User: The target is thiamine diphosphokinase from Bacillota.

Target sequence: MNKSTGFNNQNKILIITGGCICEEFLKSLVLNEQYTIIIVADKGLLAAYNLGLEVDFILGDFDSVPANLLSEYKNSASKILRFPSKKDKTDTEIALELALEQKPGIIDLIGATGSRMDHTMANIHLLMPALEQRVNAKILDPNNKIYLKNQSFTIKKDEQYGDYISLLPFSSKIEELTLRGFKYPLDGITLRAGSSLAISNEIMDEVAYVEFKEGILVVFETRD

Starting minibinder: SNGPEFEFAAADGTTIVVDMSTWTLEQIRRFLAQFVALDKRLGRDATPEEFDDFERRFKEKYFN

The two are predicted to dock like this:
Amino acid sequence: MNKSTGFNNQNKILIITGGCICEEFLKSLVLNEQYTIIIVADKGLLAAYNLGLEVDFILGDFDSVPANLLSEYKNSASKILRFPSKKDKTDTEIALELALEQKPGIIDLIGATGSRMDHTMANIHLLMPALEQRVNAKILDPNNKIYLKNQSFTIKKDEQYGDYISLLPFSSKIEELTLRGFKYPLDGITLRAGSSLAISNEIMDEVAYVEFKEGILVVFETRD
Amino acid sequence: SNGPEFEFAAADGTTIVVDMSTWTLEQIRRFLAQFVALDKRLGRDATPEEFDDFERRFKEKYFN
């Protein structure tokens, strides 16, 4: 049955990948959010197991996962996709592609940050396919909410993730960037790669406006 | 096997394993998405017979 007002994007998907995971944060997130699909990649399975999470998809090569742990999930409703250790895409990239095929409204990605910044940067880049499909995808950890925007947006002060808002060009430049309702406003400037001008800003008004003509921003909502 | 595998427990408790070593990543992605849709439509695990029919129809549409 087609609805005349558009698609019902009820799927809210959680991806648990193999970087650093604070289990207390993950537990709180799952309790407070109504995820319809949970996808786990490789090492992320340990955190899901420790919290007793039901998982819809498990993917990876499982070389570093205890055999008894994987066996527990083989006897459950979980669907397991095993890849050999030699493949041309990361487990996170495959998990995100699987999630996007479900036509979700929201994708939350956990375990995408950690000690290796090259992995973190790669995971931020993996948000691009979701942006192109107009899916609200973001990376979360206890201190960071990270997402991409290719059009103007707002942030309500009472809904911000942390205390600071940092904006960086993800494309080479951002044309006519205007910040309203921030501690450090900007009026129609060009923000270029290599600039730190829009780092560690703070929302002052009930609603902060981020307006720009062209470009892709990476947005960090952060807290200590 | 050196290639990707997909594994799940069917309704009768048997383990079904699909060898995907000859599949493109696009075929794997589409298959998984459509299998999720099948699983939700059934409201239970597929029987081996239901899965065989699903896989055959999928291959007819997306292989070649």

All structures and outcomes here are a model's predictions, plausible but untested by experiment. What do E5D and F6W do together in the binder's first strand?

Advisor: The pair is predicted to be harmful, so the starting design remains the current lead. D5 shortens an acidic side chain and W6 enlarges an aromatic one, but neither design has a reliable placement on the target, so contacts cannot explain the drop.

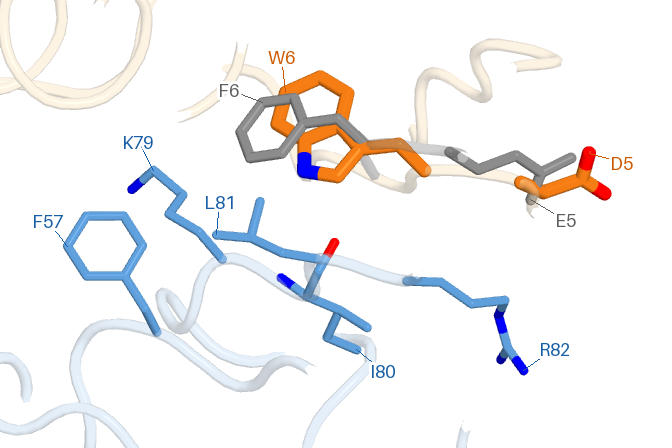
E5D and F6W near target F57, K79, I80, L81 and R82, with old side chains gray, new ones orange and target residues blue. Here and below, any dashes link polar atoms that lie close in one sampled model; a bond that most other predictions lack is treated as absent in the text.

User: What about P4M in the opening loop, with F8A in the first strand?

Advisor: This candidate scores below the current lead. It gives up a rigid proline and an aromatic ring, but its position is also uncertain, and neither replacement can be blamed alone.

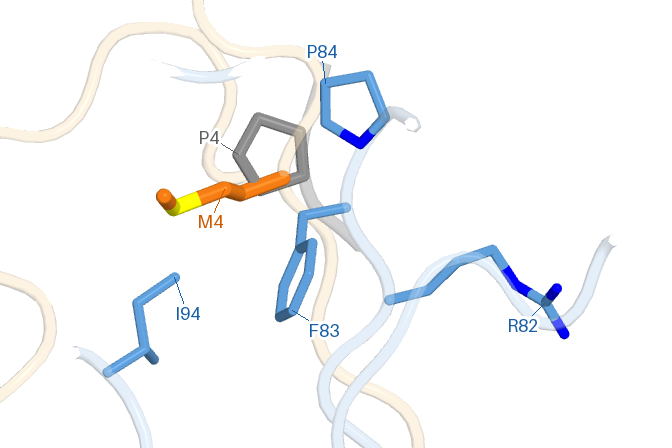
P4M beside target R82, F83, P84 and I94.

User: And F35S, in the binder's first helix?

Advisor: It is predicted to be harmless, scoring about level, and is not kept. The model now places the binder, with the small, polar S35 grazing target F57 and K79, but this brings no clear gain.

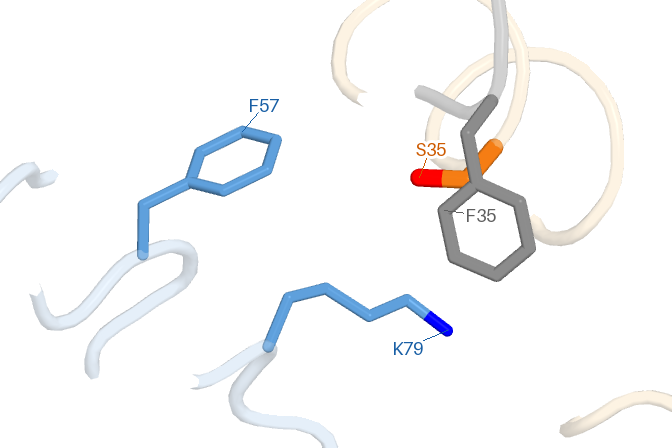
F35S with target F57 and K79.

User: How does E7I fare in the first strand?

Advisor: Predicted binding is stronger, and this becomes the current lead. Where the E7 design has no settled position, I7 rests against target K74 and I80 and forms a backbone hydrogen bond with I80. Isoleucine favors strands, and its nonpolar side chain probably suits I80 and the hydrocarbon stem of K74.

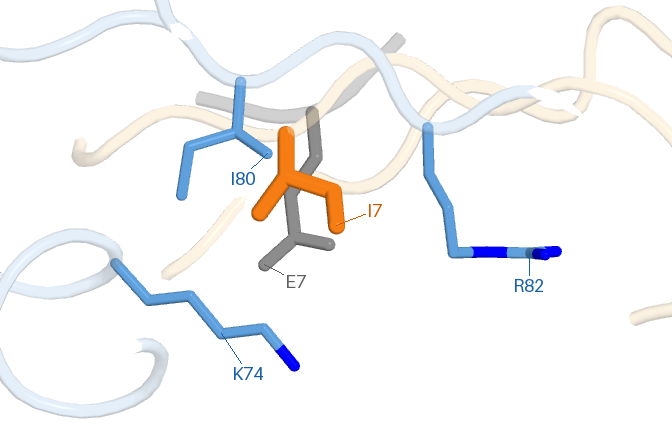
E7I with target K74, I80 and R82.

User: What does K40H do in the first helix?

Advisor: Predicted binding is about unchanged, and the current lead keeps K40. That lysine only brushes target I37, and H40 makes no lasting contact, so the position seems to contribute little.

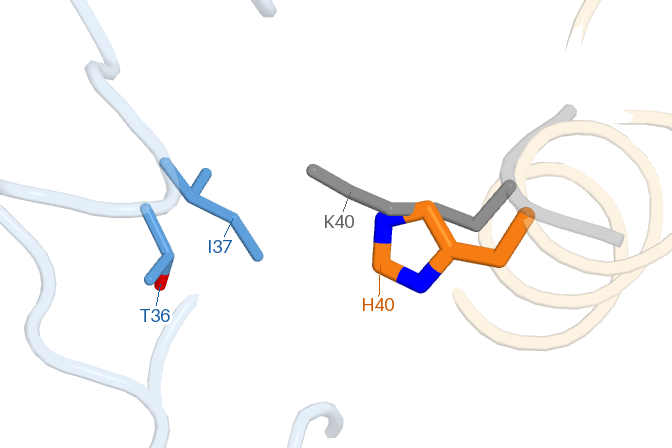
K40H near target T36 and I37.

User: Suppose the first strand takes F6Y and I7L.

Advisor: That candidate scores far below the current lead. Binder F6 lies against target K79, and I7 against target K74 and I80, but with both replaced the binder cannot be placed reliably. The added hydroxyl, leucine's different branching, or both could be responsible.

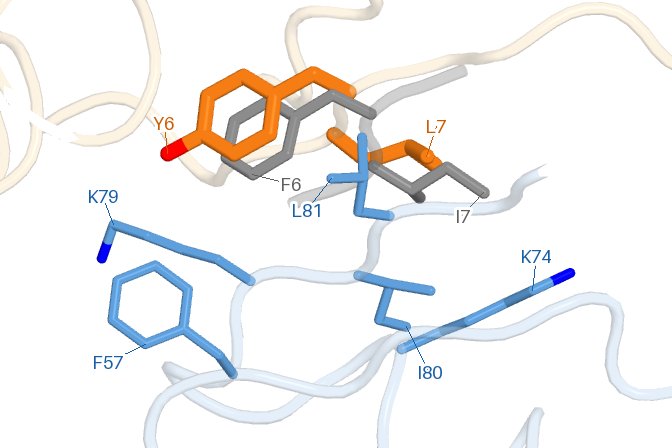
F6Y and I7L among target F57, K74, K79, I80 and L81.

User: What about E5L, in the same strand?

Advisor: Predicted binding is much weaker. E5 lies along target R82, holding it through a backbone hydrogen bond and a salt bridge, while the L5 design has no dependable placement. Leucine offers the same backbone but no charge, so losing the salt bridge is a likely cause.

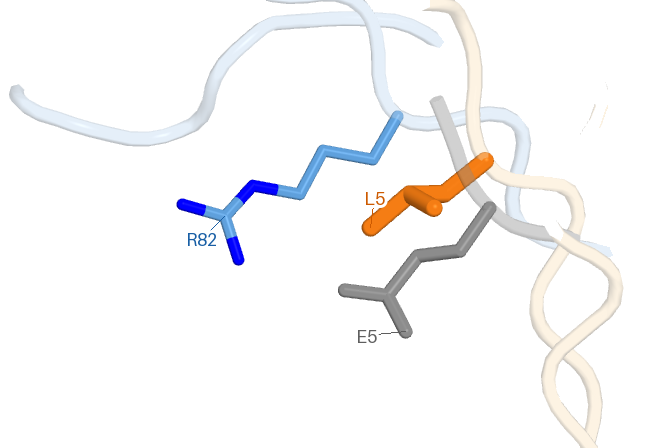
E5L beside target R82.

User: And M20S, in a binder loop?

Advisor: It is predicted to be very harmful. M20 only skims target L81, yet with S20 the binder's position becomes uncertain. So light a contact does not explain the loss; methionine may instead support the binder's own fold.

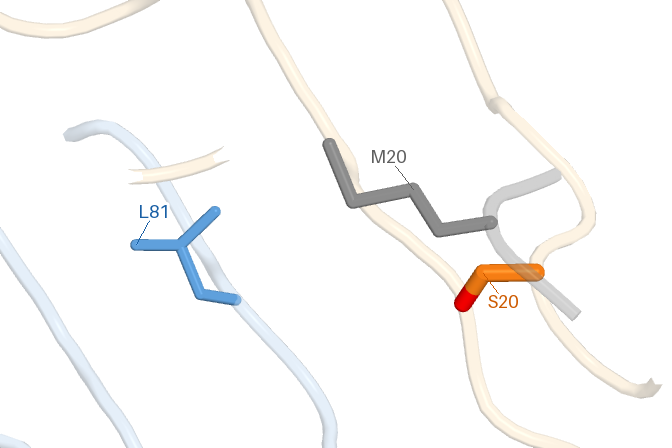
M20S near target L81.

User: How about S1Y at the binder's N-terminus, with R29K in the first helix?

Advisor: Together they score about the same as the current lead, and neither is kept. Position 1 has no stable contact either way. K29, like R29, forms a salt bridge with target E97 while sitting near the positive target K89, so the charge pattern is preserved. Binder L25 gains contact with target I94, without evident benefit.

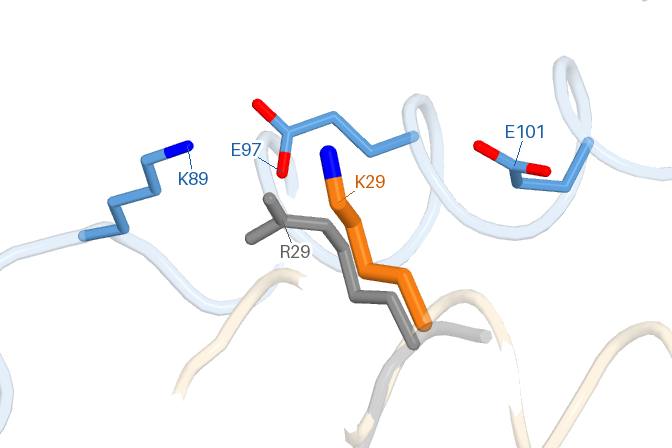
R29K with target K89, E97 and E101.

User: What happens with A9R in the first strand?

Advisor: It is predicted to be helpful and joins E7I in the current lead. A9 hardly reaches target K74 and S76, whereas R9 lies against target N75 and S76 and hydrogen bonds to the backbone of N75. That added reach apparently outweighs a lost contact between binder P4 and target P84.

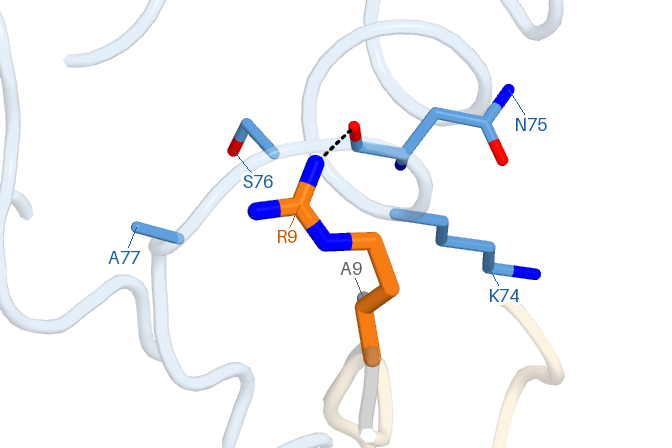
A9R with target K74, N75, S76 and A77.

User: And F8Y, next door?

Advisor: This candidate scores below the current lead. Both rings rest on target K79, and binder P4 regains target P84, so the contacts do not account for the decline. The hydroxyl may be poorly accommodated.

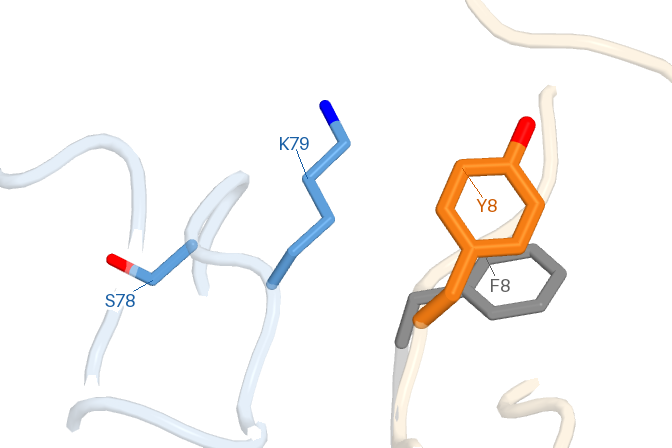
F8Y beside target S78 and K79.

User: What does I7V do in that strand?

Advisor: Predicted binding is weaker, so I7 stays. V7 keeps the backbone hydrogen bond with target I80 but loses isoleucine's packing against target K74 and I80. Valine also favors strands, which suggests that isoleucine's extra carbon matters for filling this spot.

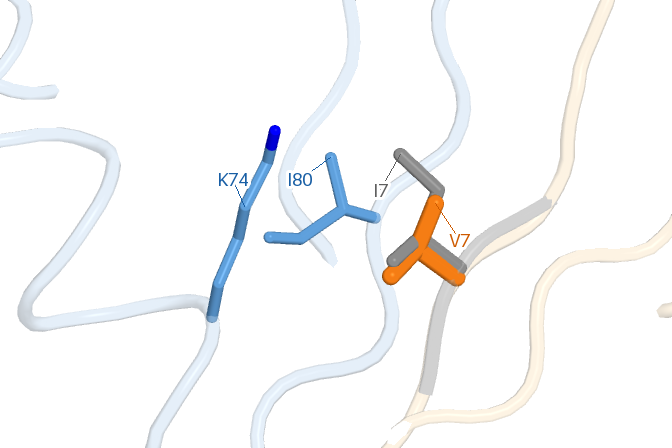
I7V with target K74 and I80.

User: How does F35L fare in the first helix?

Advisor: It scores above the current lead and is carried forward. F35 and L35 both lean on target K79, so the contacts leave the gain unexplained. Leucine may fit the helix better while still offering a nonpolar surface to the lysine's stem.

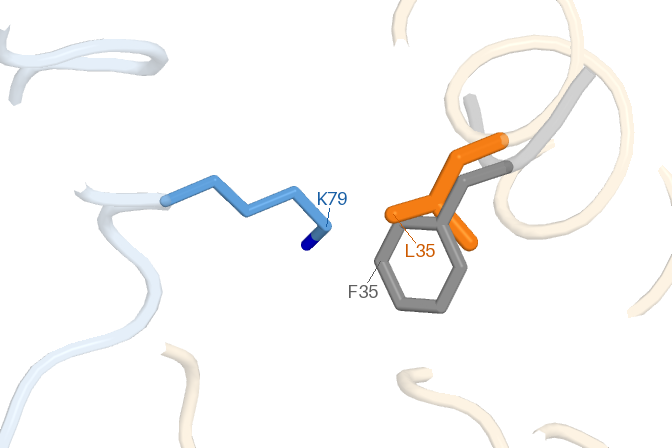
F35L beside target K79.

User: And L35Q at the same position?

Advisor: That replacement is predicted to be harmful, and L35 stays. Q35 still meets target K79, and binder I28 and L32 gain contacts with target F83 and L81, respectively. A polar amide may suit the lysine's stem less well than leucine does, despite the additions elsewhere.

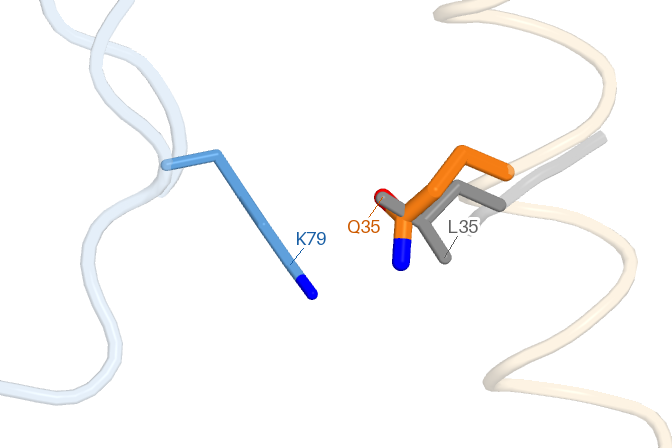
L35Q beside target K79.

User: What about R29V, in the same helix?

Advisor: Predicted binding is stronger, making this the current lead. R29 has a salt bridge with target E97 but sits near the like charge of target K89. V29 gives up both and nestles against target E97 and E101. Relief from repulsion plus compact packing probably outweighs the bridge, consistent with the lack of gain in the candidate carrying positive K29.

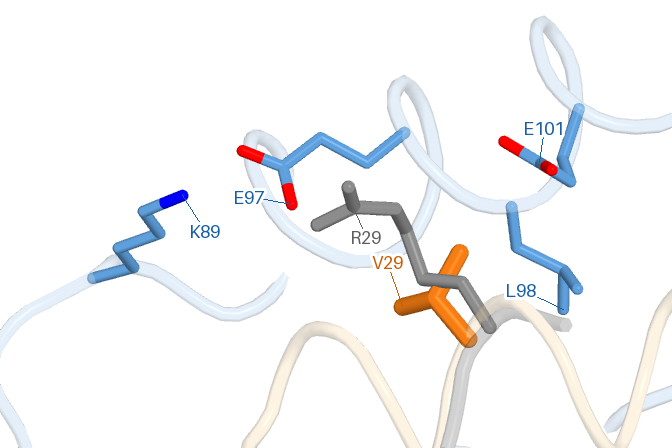
R29V among target K89, E97, L98 and E101.

User: What do T15I in the second strand and V36H in the first helix do together?

Advisor: The pair is predicted to be helpful, and both enter the current lead. T15 has no persistent contact, while I15 lightly brushes target K74 and N75. V36 sits against target F57 and Q102; the larger H36 keeps F57 and trades Q102 for target I37 and D56. Elsewhere, binder V29 reaches target L98 and binder R30 forms a salt bridge with target E101, while binder D45 loses its bridge to target K79. H36 is more involved at the interface than I15, but neither is tried alone, so the credit cannot be divided.

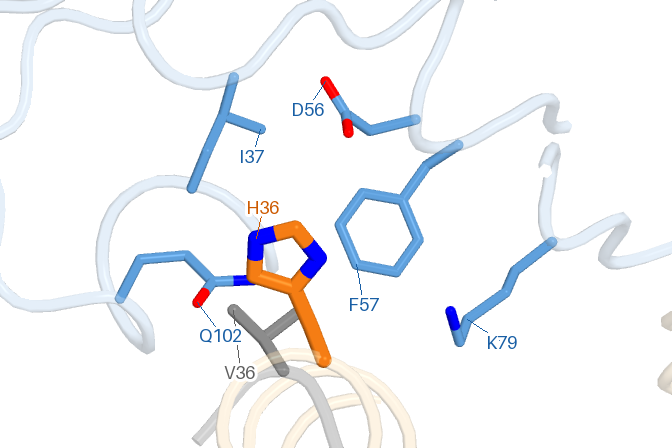
V36H among target I37, D56, F57, K79 and Q102.

User: Which design comes out best overall?

Advisor: The one carrying E7I, A9R, T15I, R29V, F35L and V36H. It scores far above the start, and its interface is predicted with confidence.

Its sequence: SNGPEFIFRAADGTIIVVDMSTWTLEQIVRFLAQLHALDKRLGRDATPEEFDDFERRFKEKYFN

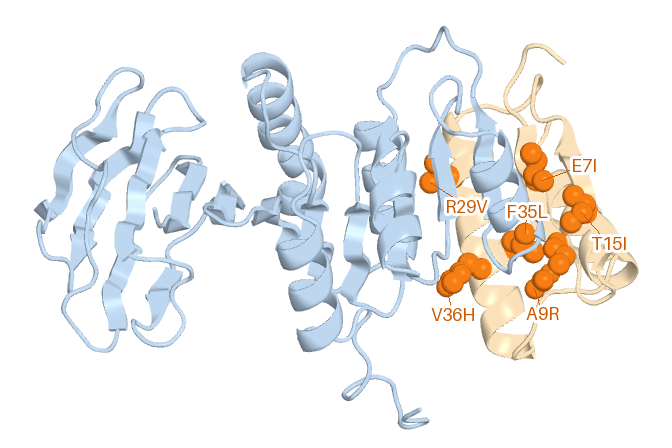
The whole final complex, with the target pale blue, the binder pale orange and side chains that differ from the start as orange spheres.

User: What does this target want from a binder?

Advisor: The predictions favor a binder strand that pairs backbone to backbone with target I80 and R82. Along it, they favor glutamate at 5 for the charge of target R82, isoleucine at 7 against target K74, and a long hydrogen bond donor, arginine, at 9 to reach target N75. Binder F6 and F8 both rest on target K79, and binder P4 meets target F83 and P84.

They also favor a largely nonpolar helix face. Binder L25, I28 and L32 cover a patch including target F57, L81, F83, I94 and L98, though no replacement probes those three positions. A compact, uncharged valine suits 29, and leucine suits 35. Histidine at 36 meets target I37, D56 and F57, with its benefit seen only alongside binder I15. Binder R30 and D39 add salt bridges to target E101 and K79, respectively.

The predictions argue against trading the charge at 5 for leucine, shortening I7, adding a hydroxyl to F8, putting glutamine at 35 or keeping a positive charge at 29 near target K89. They also favor retaining P4 and F6, although those change only in paired replacements, and keeping M20 over serine, despite how little it touches the target.